Scientist: What surface does this nanobody cover on the divalent-cation tolerance protein CutA from Burkholderiaceae?

The target sequence is: MTNSFRLIAIYAEAEMRARARRYVADCVVTALDLEPMRPWFLFETKTDAERDLLRENETLLMELKAVFRARRCPDAIVQRLVFSFQSLETVERDYAGNWRWALQ

The starting binder is: DVQLVESGGGLVQAGGSLRLSCAASGFAVSDSNMYWGRQAPGKGREWVSGIRATNGRKAYAKSVKGRFTISRDNAKNTLYLQMNNLKPEDTALYYCARQDGENRFGYYWGQGTQVTVSS

Predicted structure:
């Protein structure tokens, strides 16, 4: 993923971070380049409870997809979006620091 | 120049044991987060176990916890996976992986060793 998807991901990252931080103030958002033509965003929290607060928030999910629609992203790309939510607690406890395998 | 070579796989009856080895070259196993993964036919790749470079902390997938043990021998530059009480569900291609020190989402992995558990 190098062309328009990468540019869309870069510009959307900051807005997604702002939206997530309304619920978890220190949430970190990282745009991932793990698969071609598939925008992938990781929402990182310190605790499992904060992760679940974001992951289970249907209003937030709708707001995150709207960021892409406001940028005139085609529905086919929106349908390929991946949002992963993960906590440092889980990664350290259950994955020995391996963020790649902790993505869900 | 970085290589990971897995060995020790084979055919074993349910309830049996195997010890997998991962011989590393081009880097020290003690300096990298090291992992085992597996892929069964018709399934995606599955997390199995890992060991942190800095503090030696180990983690296991729920499906193998209590049955599998990860370890390393820094003098031989080798990572191990002791697999006990094997089940048919453990049948898979097992591969070791080294985490990229500069990219927490990147790893380098070997070709794998086949483990087949008969019922």
């Amino acid at each position: 993923m190098t062309n328009s998807f990468r540019l869309i991901a870069i510009y959307a990252e900051a807005e997604m971070r702002a939206r997530a931080r309304r619920y978890v103030a220190d949430c970190v958002v990282t745009a991932l380049d793990l698969e071609p033509m598939r925008p992938w965003f990781l929402f990182e929290t310190k605790t499992d409870a904060e992760r679940d607060l974001l992951r289970e928030n249907e209003t937030l999910l709708m707001e995150l997809k709207a960021v892409f629609r406001a940028r005139r992203c085609p529905d086919a790309i929106v349908q390929r979006l991946v949002f992963s939510f993960q906590s440092l607690e889980t990664v350290e406890r259950d994955y020995a620091g391996n963020w790649r395998w902790a993505l869900q | 120049d970085v290589q990971l070579v897995e060995s020790g796989g084979g055919l074993v009856q349910a309830g049996g044991s195997l010890r997998l080895s991962c011989a590393a070259s081009g880097f020290a196993v003690s300096d990298s987060n090291m992992y085992w993964g597996r892929q069964a036919p018709g399934k995606g790749r599955e997390w199995v176990s890992g060991i942190r470079a800095t503090n030696g902390r180990k983690a296991y997938a729920k499906s193998v916890k209590g049955r599998f043990t990860i370890s390393r021998d820094n003098a031989k530059n080798t990572l191990y996976l002791q697999m006990n009480n094997l089940k048919p569900e453990d049948t898979a291609l097992y591969y070791c992986a080294r985490q990229d020190g500069e990219n927490r989402f990147g790893y380098y992995w070997g070709q794998g060793t086949q483990v087949t558990v008969s019922s």

Colleague: It covers a loop, its flanking helices and a neighbouring patch rich in leucine. All structures and binding effects here are computed, not measured. Numbering runs sequentially along each chain, without an antibody scheme.

Binder Tyr35, Trp47 and Ala59 gather around target Tyr95 and Ala96. Binder Arg52 and Arg104 form salt bridges with target Glu92 and Glu44, respectively, and binder Phe105 nestles among target Leu32, Leu42, Trp99, Arg100 and Leu103.

Scientist: The first trial changes binder Glu102 to Asp and Tyr107 to Phe, both in CDR3. Does it bind more tightly?

Colleague: Yes, it is predicted to, and both edits stay. Tyr107 rests only on target Arg100, whereas Phe also reaches Asn98 and Trp101. Shedding the hydroxyl may let the ring settle closer. Binder Arg104 gains a hydrogen bond to target Thr30. Position 102 has no lasting contact either way, but could still contribute.

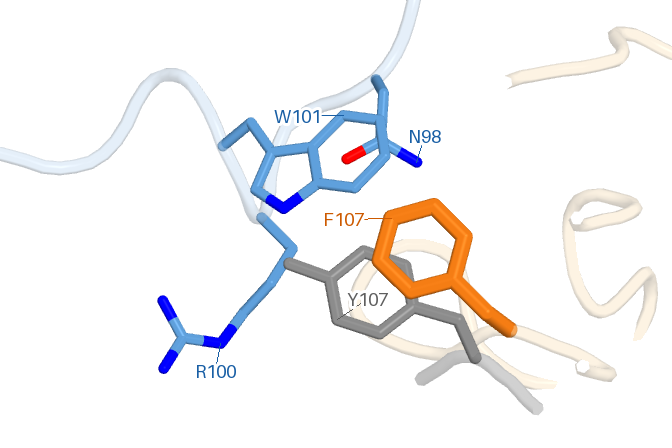
Binder Tyr107 to Phe, with the old side chain gray, the new one orange, and target Asn98, Arg100 and Trp101 blue. The close-ups each come from a single predicted structure, whose polar contacts are dashed; some don't hold up in repeat predictions, and the text doesn't count them.

Scientist: Would Thr54 to Asp and Arg57 to Tyr in CDR2, with Gln99 to Glu in CDR3, mature affinity?

Colleague: Yes, predicted affinity rises, and all three carry forward. Arg57 only grazes the target, while Tyr lies against target Arg93 and hydrogen-bonds to its backbone, perhaps also relieving repulsion between arginines. Glu99 trades a faint touch on target Gly97 for a hydrogen bond to Asn98. Position 54 stays out of steady contact. Binder Trp47 gains a hydrogen bond to the target's Asp94 backbone, while binder Arg52 leaves Gly97.

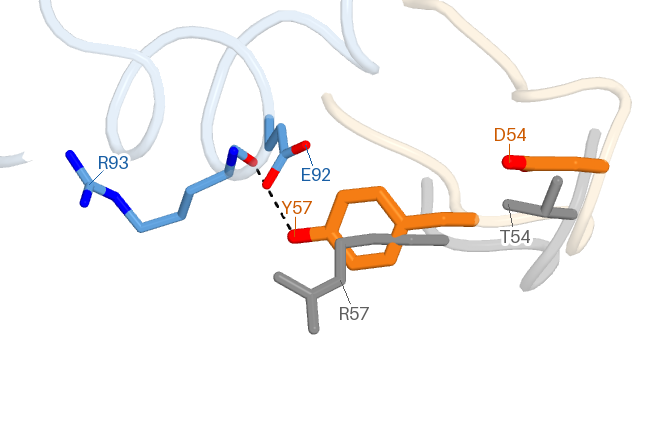
Binder Arg57 to Tyr and Thr54 to Asp, with target Glu92 and Arg93.

Scientist: How does Gly101 to Pro with Gly106 to Ala stack up against the best design so far?

Colleague: Ahead of it in predicted binding, so this becomes the design to build on. Contacts don't explain the gain, since neither CDR3 position holds the target before or after. Replacing flexible glycines may steady the loop in its binding shape.

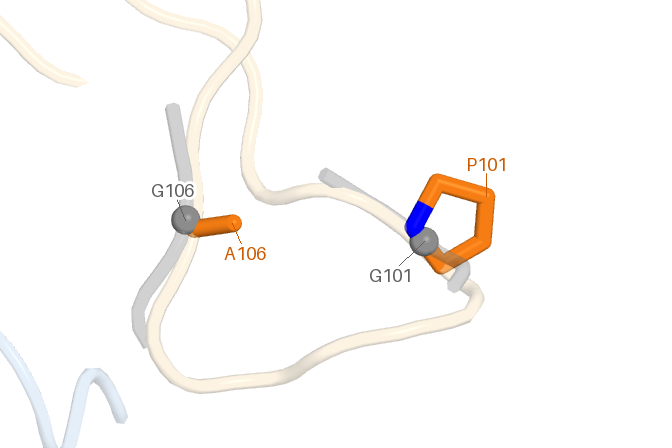
Binder Gly101 to Pro and Gly106 to Ala, with no target residue close enough to draw.

Scientist: How would you classify Tyr57 to Phe with Arg104 to Lys?

Colleague: Strongly affinity-reducing in the model, so neither is kept. Phe still leans on target Arg93 but lacks the hydroxyl to bond with its backbone. Lys preserves the contacts with target Glu44 and Trp99, while binder Phe105 loses target Arg100. The missing hydrogen bond is a plausible cause, though lysine may also be an imperfect substitute.

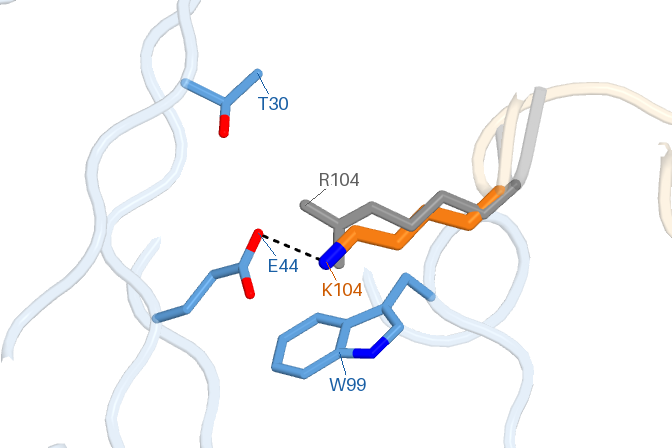
Binder Arg104 to Lys, with target Thr30, Glu44 and Trp99.

Scientist: Do Glu99 to Met and Phe107 to Glu strengthen or weaken the complex?

Colleague: They are predicted to weaken it greatly. Met gives up the hydrogen bond to target Asn98. Glu107 bonds to target Asn98 and Trp101, but the ring's packing disappears, and binder Tyr35 and Trp109 lose that tryptophan too. The new polar contacts apparently cannot cover these losses.

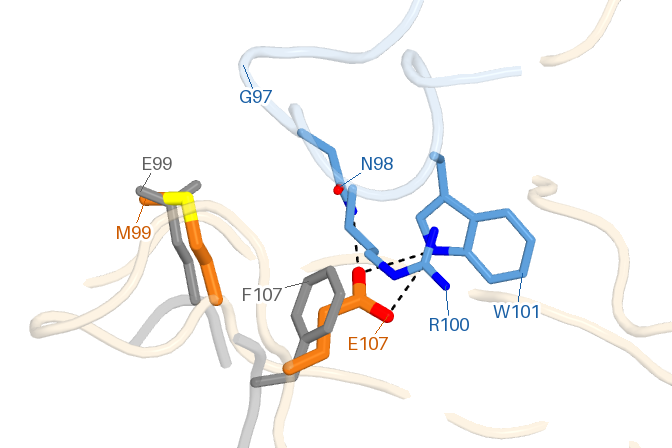
Binder Phe107 to Glu and Glu99 to Met, with target Gly97, Asn98, Arg100 and Trp101.

Scientist: Is binding tighter with Glu99 back to Gln and Pro101 to Asp?

Colleague: No, it is computed to be weaker. Gln loses the bond to target Asn98, and binder Phe107 slips off target Trp101. Asp, like Pro, makes no stable contact, but may loosen the loop.

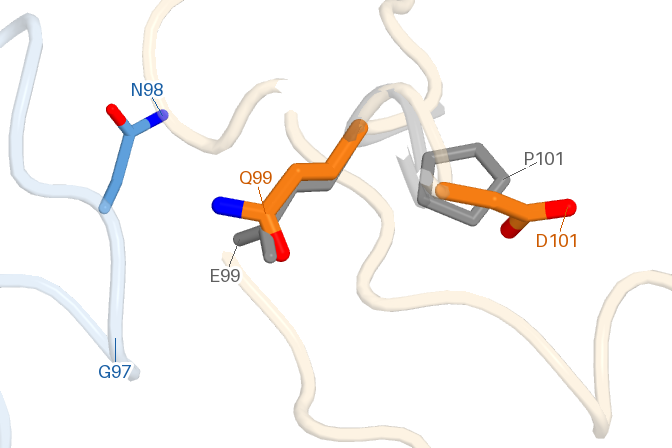
Binder Glu99 to Gln and Pro101 to Asp, with target Gly97 and Asn98.

Scientist: Would Tyr35 to His in CDR1, Glu99 to Gln and Arg104 to Glu count as affinity maturation?

Colleague: No, predicted affinity erodes sharply. The binder cannot be placed reliably, so its new contacts are unknown. Glu104 would put a negative charge near target Glu44, and the shorter His might miss the target's Ala96 backbone, which Tyr35 hydrogen-bonds.

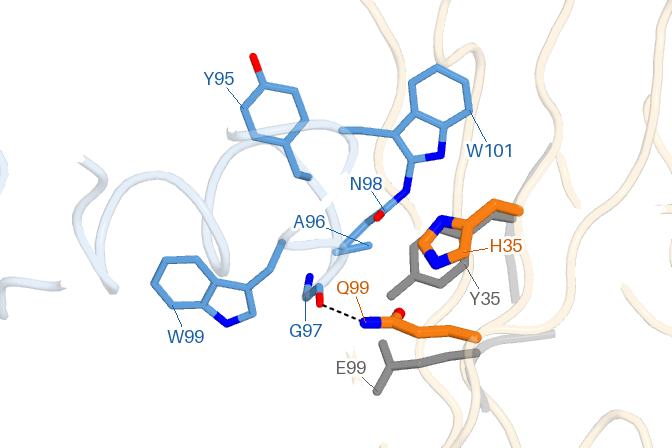
Binder Tyr35 to His and Glu99 to Gln, with target Tyr95 through Trp99 and Trp101.

Scientist: Where does Tyr57 to Gln with Ala59 to Trp stand against the best design so far?

Colleague: Far behind in modelled binding. Gln loses the hold on target Arg93. Trp hydrogen-bonds to the target's Asp94 backbone but lacks alanine's contact with Tyr95, and CDR3 loses contacts with target Asn98, Arg100 and Trp101. The bulk may shift the whole binder.

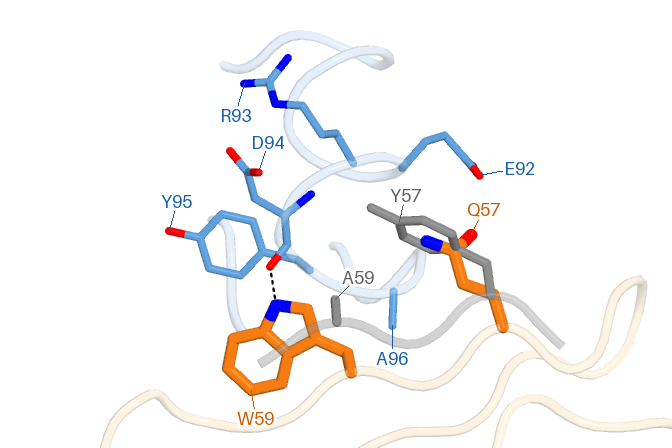
Binder Ala59 to Trp and Tyr57 to Gln, with target Glu92 through Ala96.

Scientist: Is Arg104 to Pro with Phe107 to Thr enhancing, reducing or neutral?

Colleague: Heavily affinity-reducing, by prediction, with no trustworthy bound arrangement. Pro cannot form the salt bridge to target Glu44, and Thr offers much less surface to target Trp101, so either could be responsible.

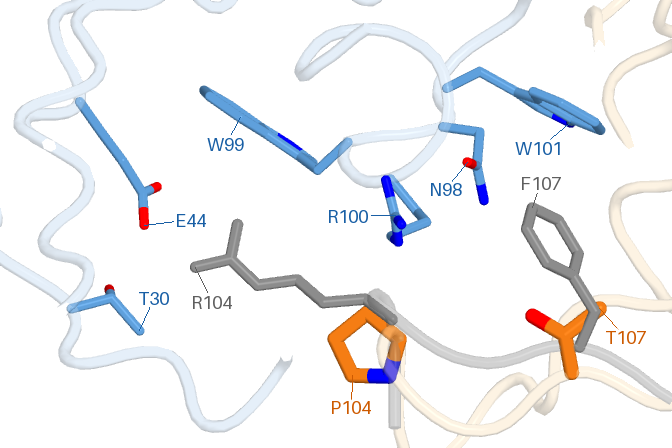
Binder Arg104 to Pro and Phe107 to Thr, laid onto the earlier design's pose, with target Glu44, Trp99, Arg100 and Trp101.

Scientist: What do Gly50 to Met, Arg52 to Asn and Phe105 to Tyr do to the complex?

Colleague: They are expected to weaken it severely, and its geometry is uncertain. Met may crowd target Ala96, which Gly just brushes. Asn removes the charge paired with target Glu92, and Tyr brings a hydroxyl to a largely oily patch.

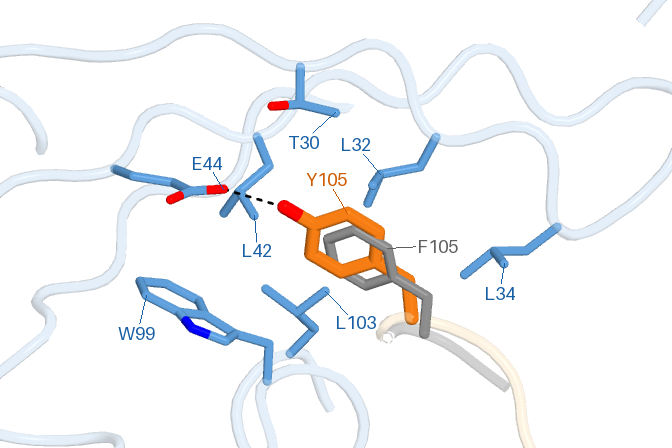
Binder Phe105 to Tyr, with target residues including Leu32, Leu42, Trp99 and Leu103.

Scientist: Does a variant with Tyr35 to Trp, Arg52 to Pro and Phe107 to Ile hold on more tightly?

Colleague: No, predicted binding is much weaker, and no dependable pose emerges. The edits remove the groups that bond to target Ala96 and Glu92, along with the ring beside Arg100, which probably undermines several anchors at once.

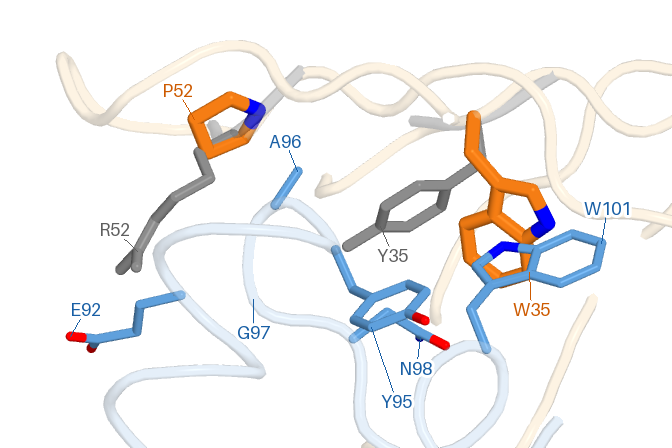
Binder Tyr35 to Trp and Arg52 to Pro, laid onto the earlier design's pose, with target Glu92, Ala96, Asn98 and Trp101.

Scientist: Would Ala59 to Arg with Glu99 to Leu mature affinity?

Colleague: No, computed affinity falls steeply. Arg59 takes over the packing and backbone bond at target Arg93, apparently displacing binder Tyr57. Leu's side chain cannot hydrogen-bond to target Asn98, and binder Phe107 loses target Trp101.

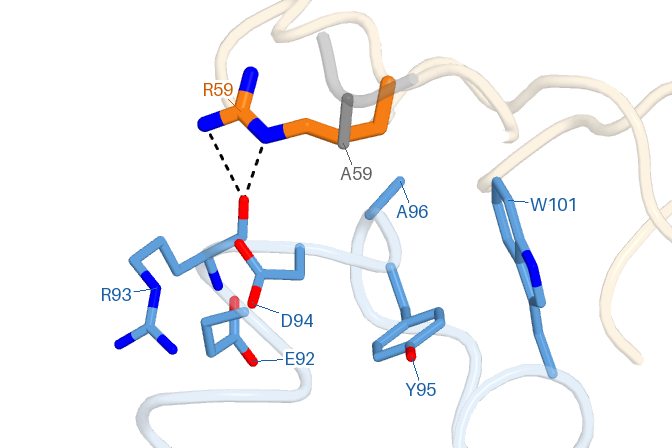
Binder Ala59 to Arg, with target Glu92 through Ala96 and Trp101.

Scientist: How does Ala28 to Thr with Ala53 to Gly compare?

Colleague: Roughly level in predicted binding, so the best design so far stands. Neither position, in CDR1 and CDR2 respectively, engages the target steadily before or after, which fits the result.

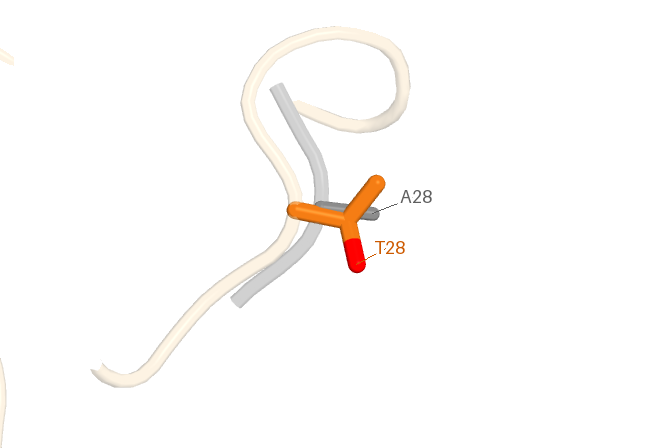
Binder Ala28 to Thr, with no target residue close enough to draw.

Scientist: How would you class Ile51 to Leu with Phe107 to Asn?

Colleague: Affinity-reducing in the prediction. Ile and Leu both merely skim target Ala96. Asn hydrogen-bonds to target Asn98, but binder Glu99 loses its own bond there and the ring's packing goes, again suggesting that position 107 needs nonpolar surface.

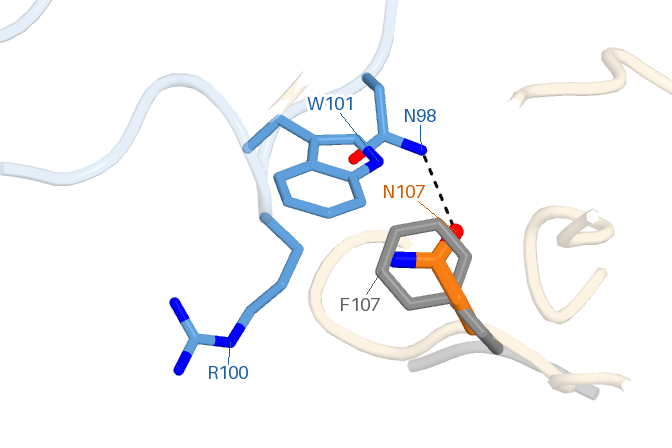
Binder Phe107 to Asn, with target Asn98, Arg100 and Trp101.

Scientist: Do Arg52 to Asn and Phe105 to Gln make the complex stronger or weaker?

Colleague: Much weaker, as modelled, with a placement too doubtful to read contacts from. Likely causes are losing the salt bridge to target Glu92 and putting a polar amide among the target's leucines.

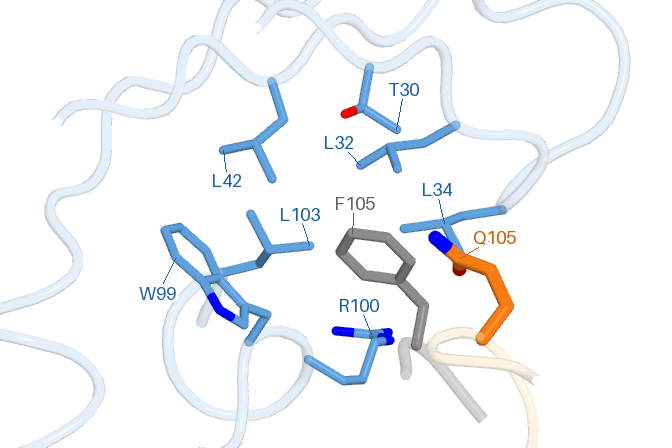
Binder Phe105 to Gln, laid onto the earlier design's pose, with target Leu32, Leu42, Trp99 and Leu103.

Scientist: Do Tyr57 to His, Glu99 to Asp and Phe105 to Asp tighten binding?

Colleague: No, it is predicted to be far weaker. His57 and Asp99 preserve their predecessors' contacts with target Arg93 and Asn98. Asp105 exchanges all the ring's packing for a hydrogen bond from its own backbone to target Arg100. That makes it the likeliest cause, although it isn't tested alone.

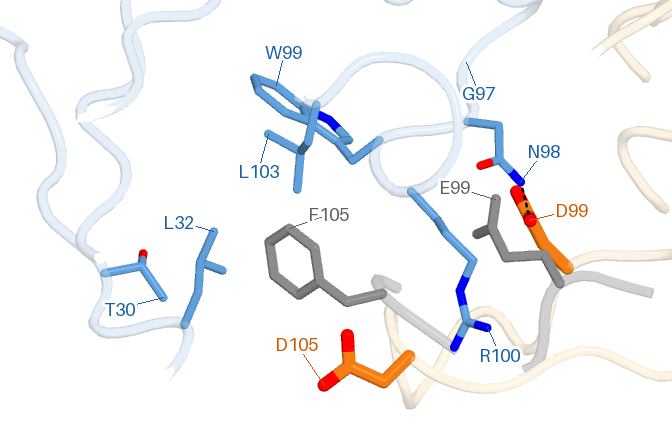
Binder Phe105 to Asp and Glu99 to Asp, with target Leu32, Asn98, Trp99, Arg100 and Leu103.

Scientist: Is Glu99 to Asp with Phe107 to Asp an affinity-maturing change?

Colleague: No, expected affinity erodes badly. Both short acids make only glancing contact around target Asn98, replacing a hydrogen bond and ring packing, and they may repel each other. Binder Tyr35 also loses its bond to target Ala96.

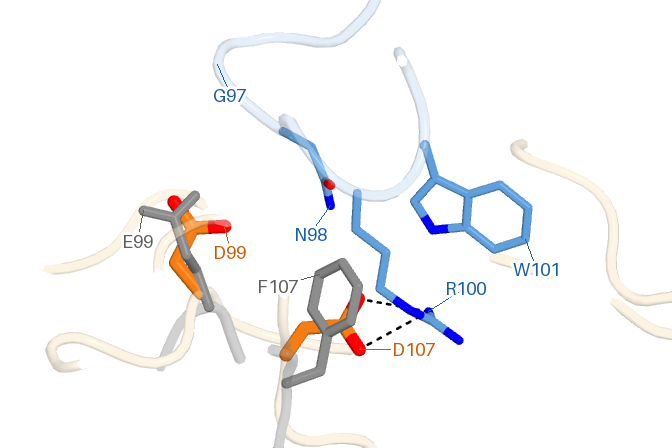
Binder Phe107 to Asp and Glu99 to Asp, with target Gly97, Asn98, Arg100 and Trp101.

Scientist: Which design is best overall?

Colleague: The one from the third trial, carrying Asp54, Tyr57, Glu99, Pro101, Asp102, Ala106 and Phe107. Its predicted binding is far better than the starting binder's, and its interface is modelled with confidence.

Its sequence is: DVQLVESGGGLVQAGGSLRLSCAASGFAVSDSNMYWGRQAPGKGREWVSGIRADNGYKAYAKSVKGRFTISRDNAKNTLYLQMNNLKPEDTALYYCAREDPDNRFAFYWGQGTQVTVSS

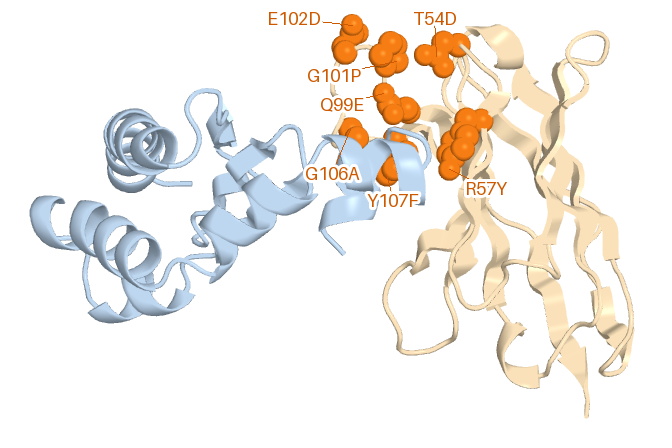
The final complex, with the target pale blue, the binder pale orange and side chains that differ from the start as orange spheres.

Scientist: So what does this target want from a binder?

Colleague: The predictions favor nonpolar rings in CDR3: Phe105 against the target's leucines and Trp99, and Phe107 against target Trp101, which binder Tyr35, Trp47 and Trp109 also touch. Around these, they favor binder Arg52 and Arg104 opposite the target's glutamates, Tyr35 and Tyr57 bonding to its backbone, and Glu99 reaching its Asn98. A small binder residue at 59 appears to suit, and a stiffer CDR3 may help.

Because the edits come in groups, each preference is an inference. The changes to avoid are polar replacements for the two phenylalanines, bulk at 59 and loss of either salt bridge. Here, a new hydrogen bond does not appear to repay the loss of aromatic packing.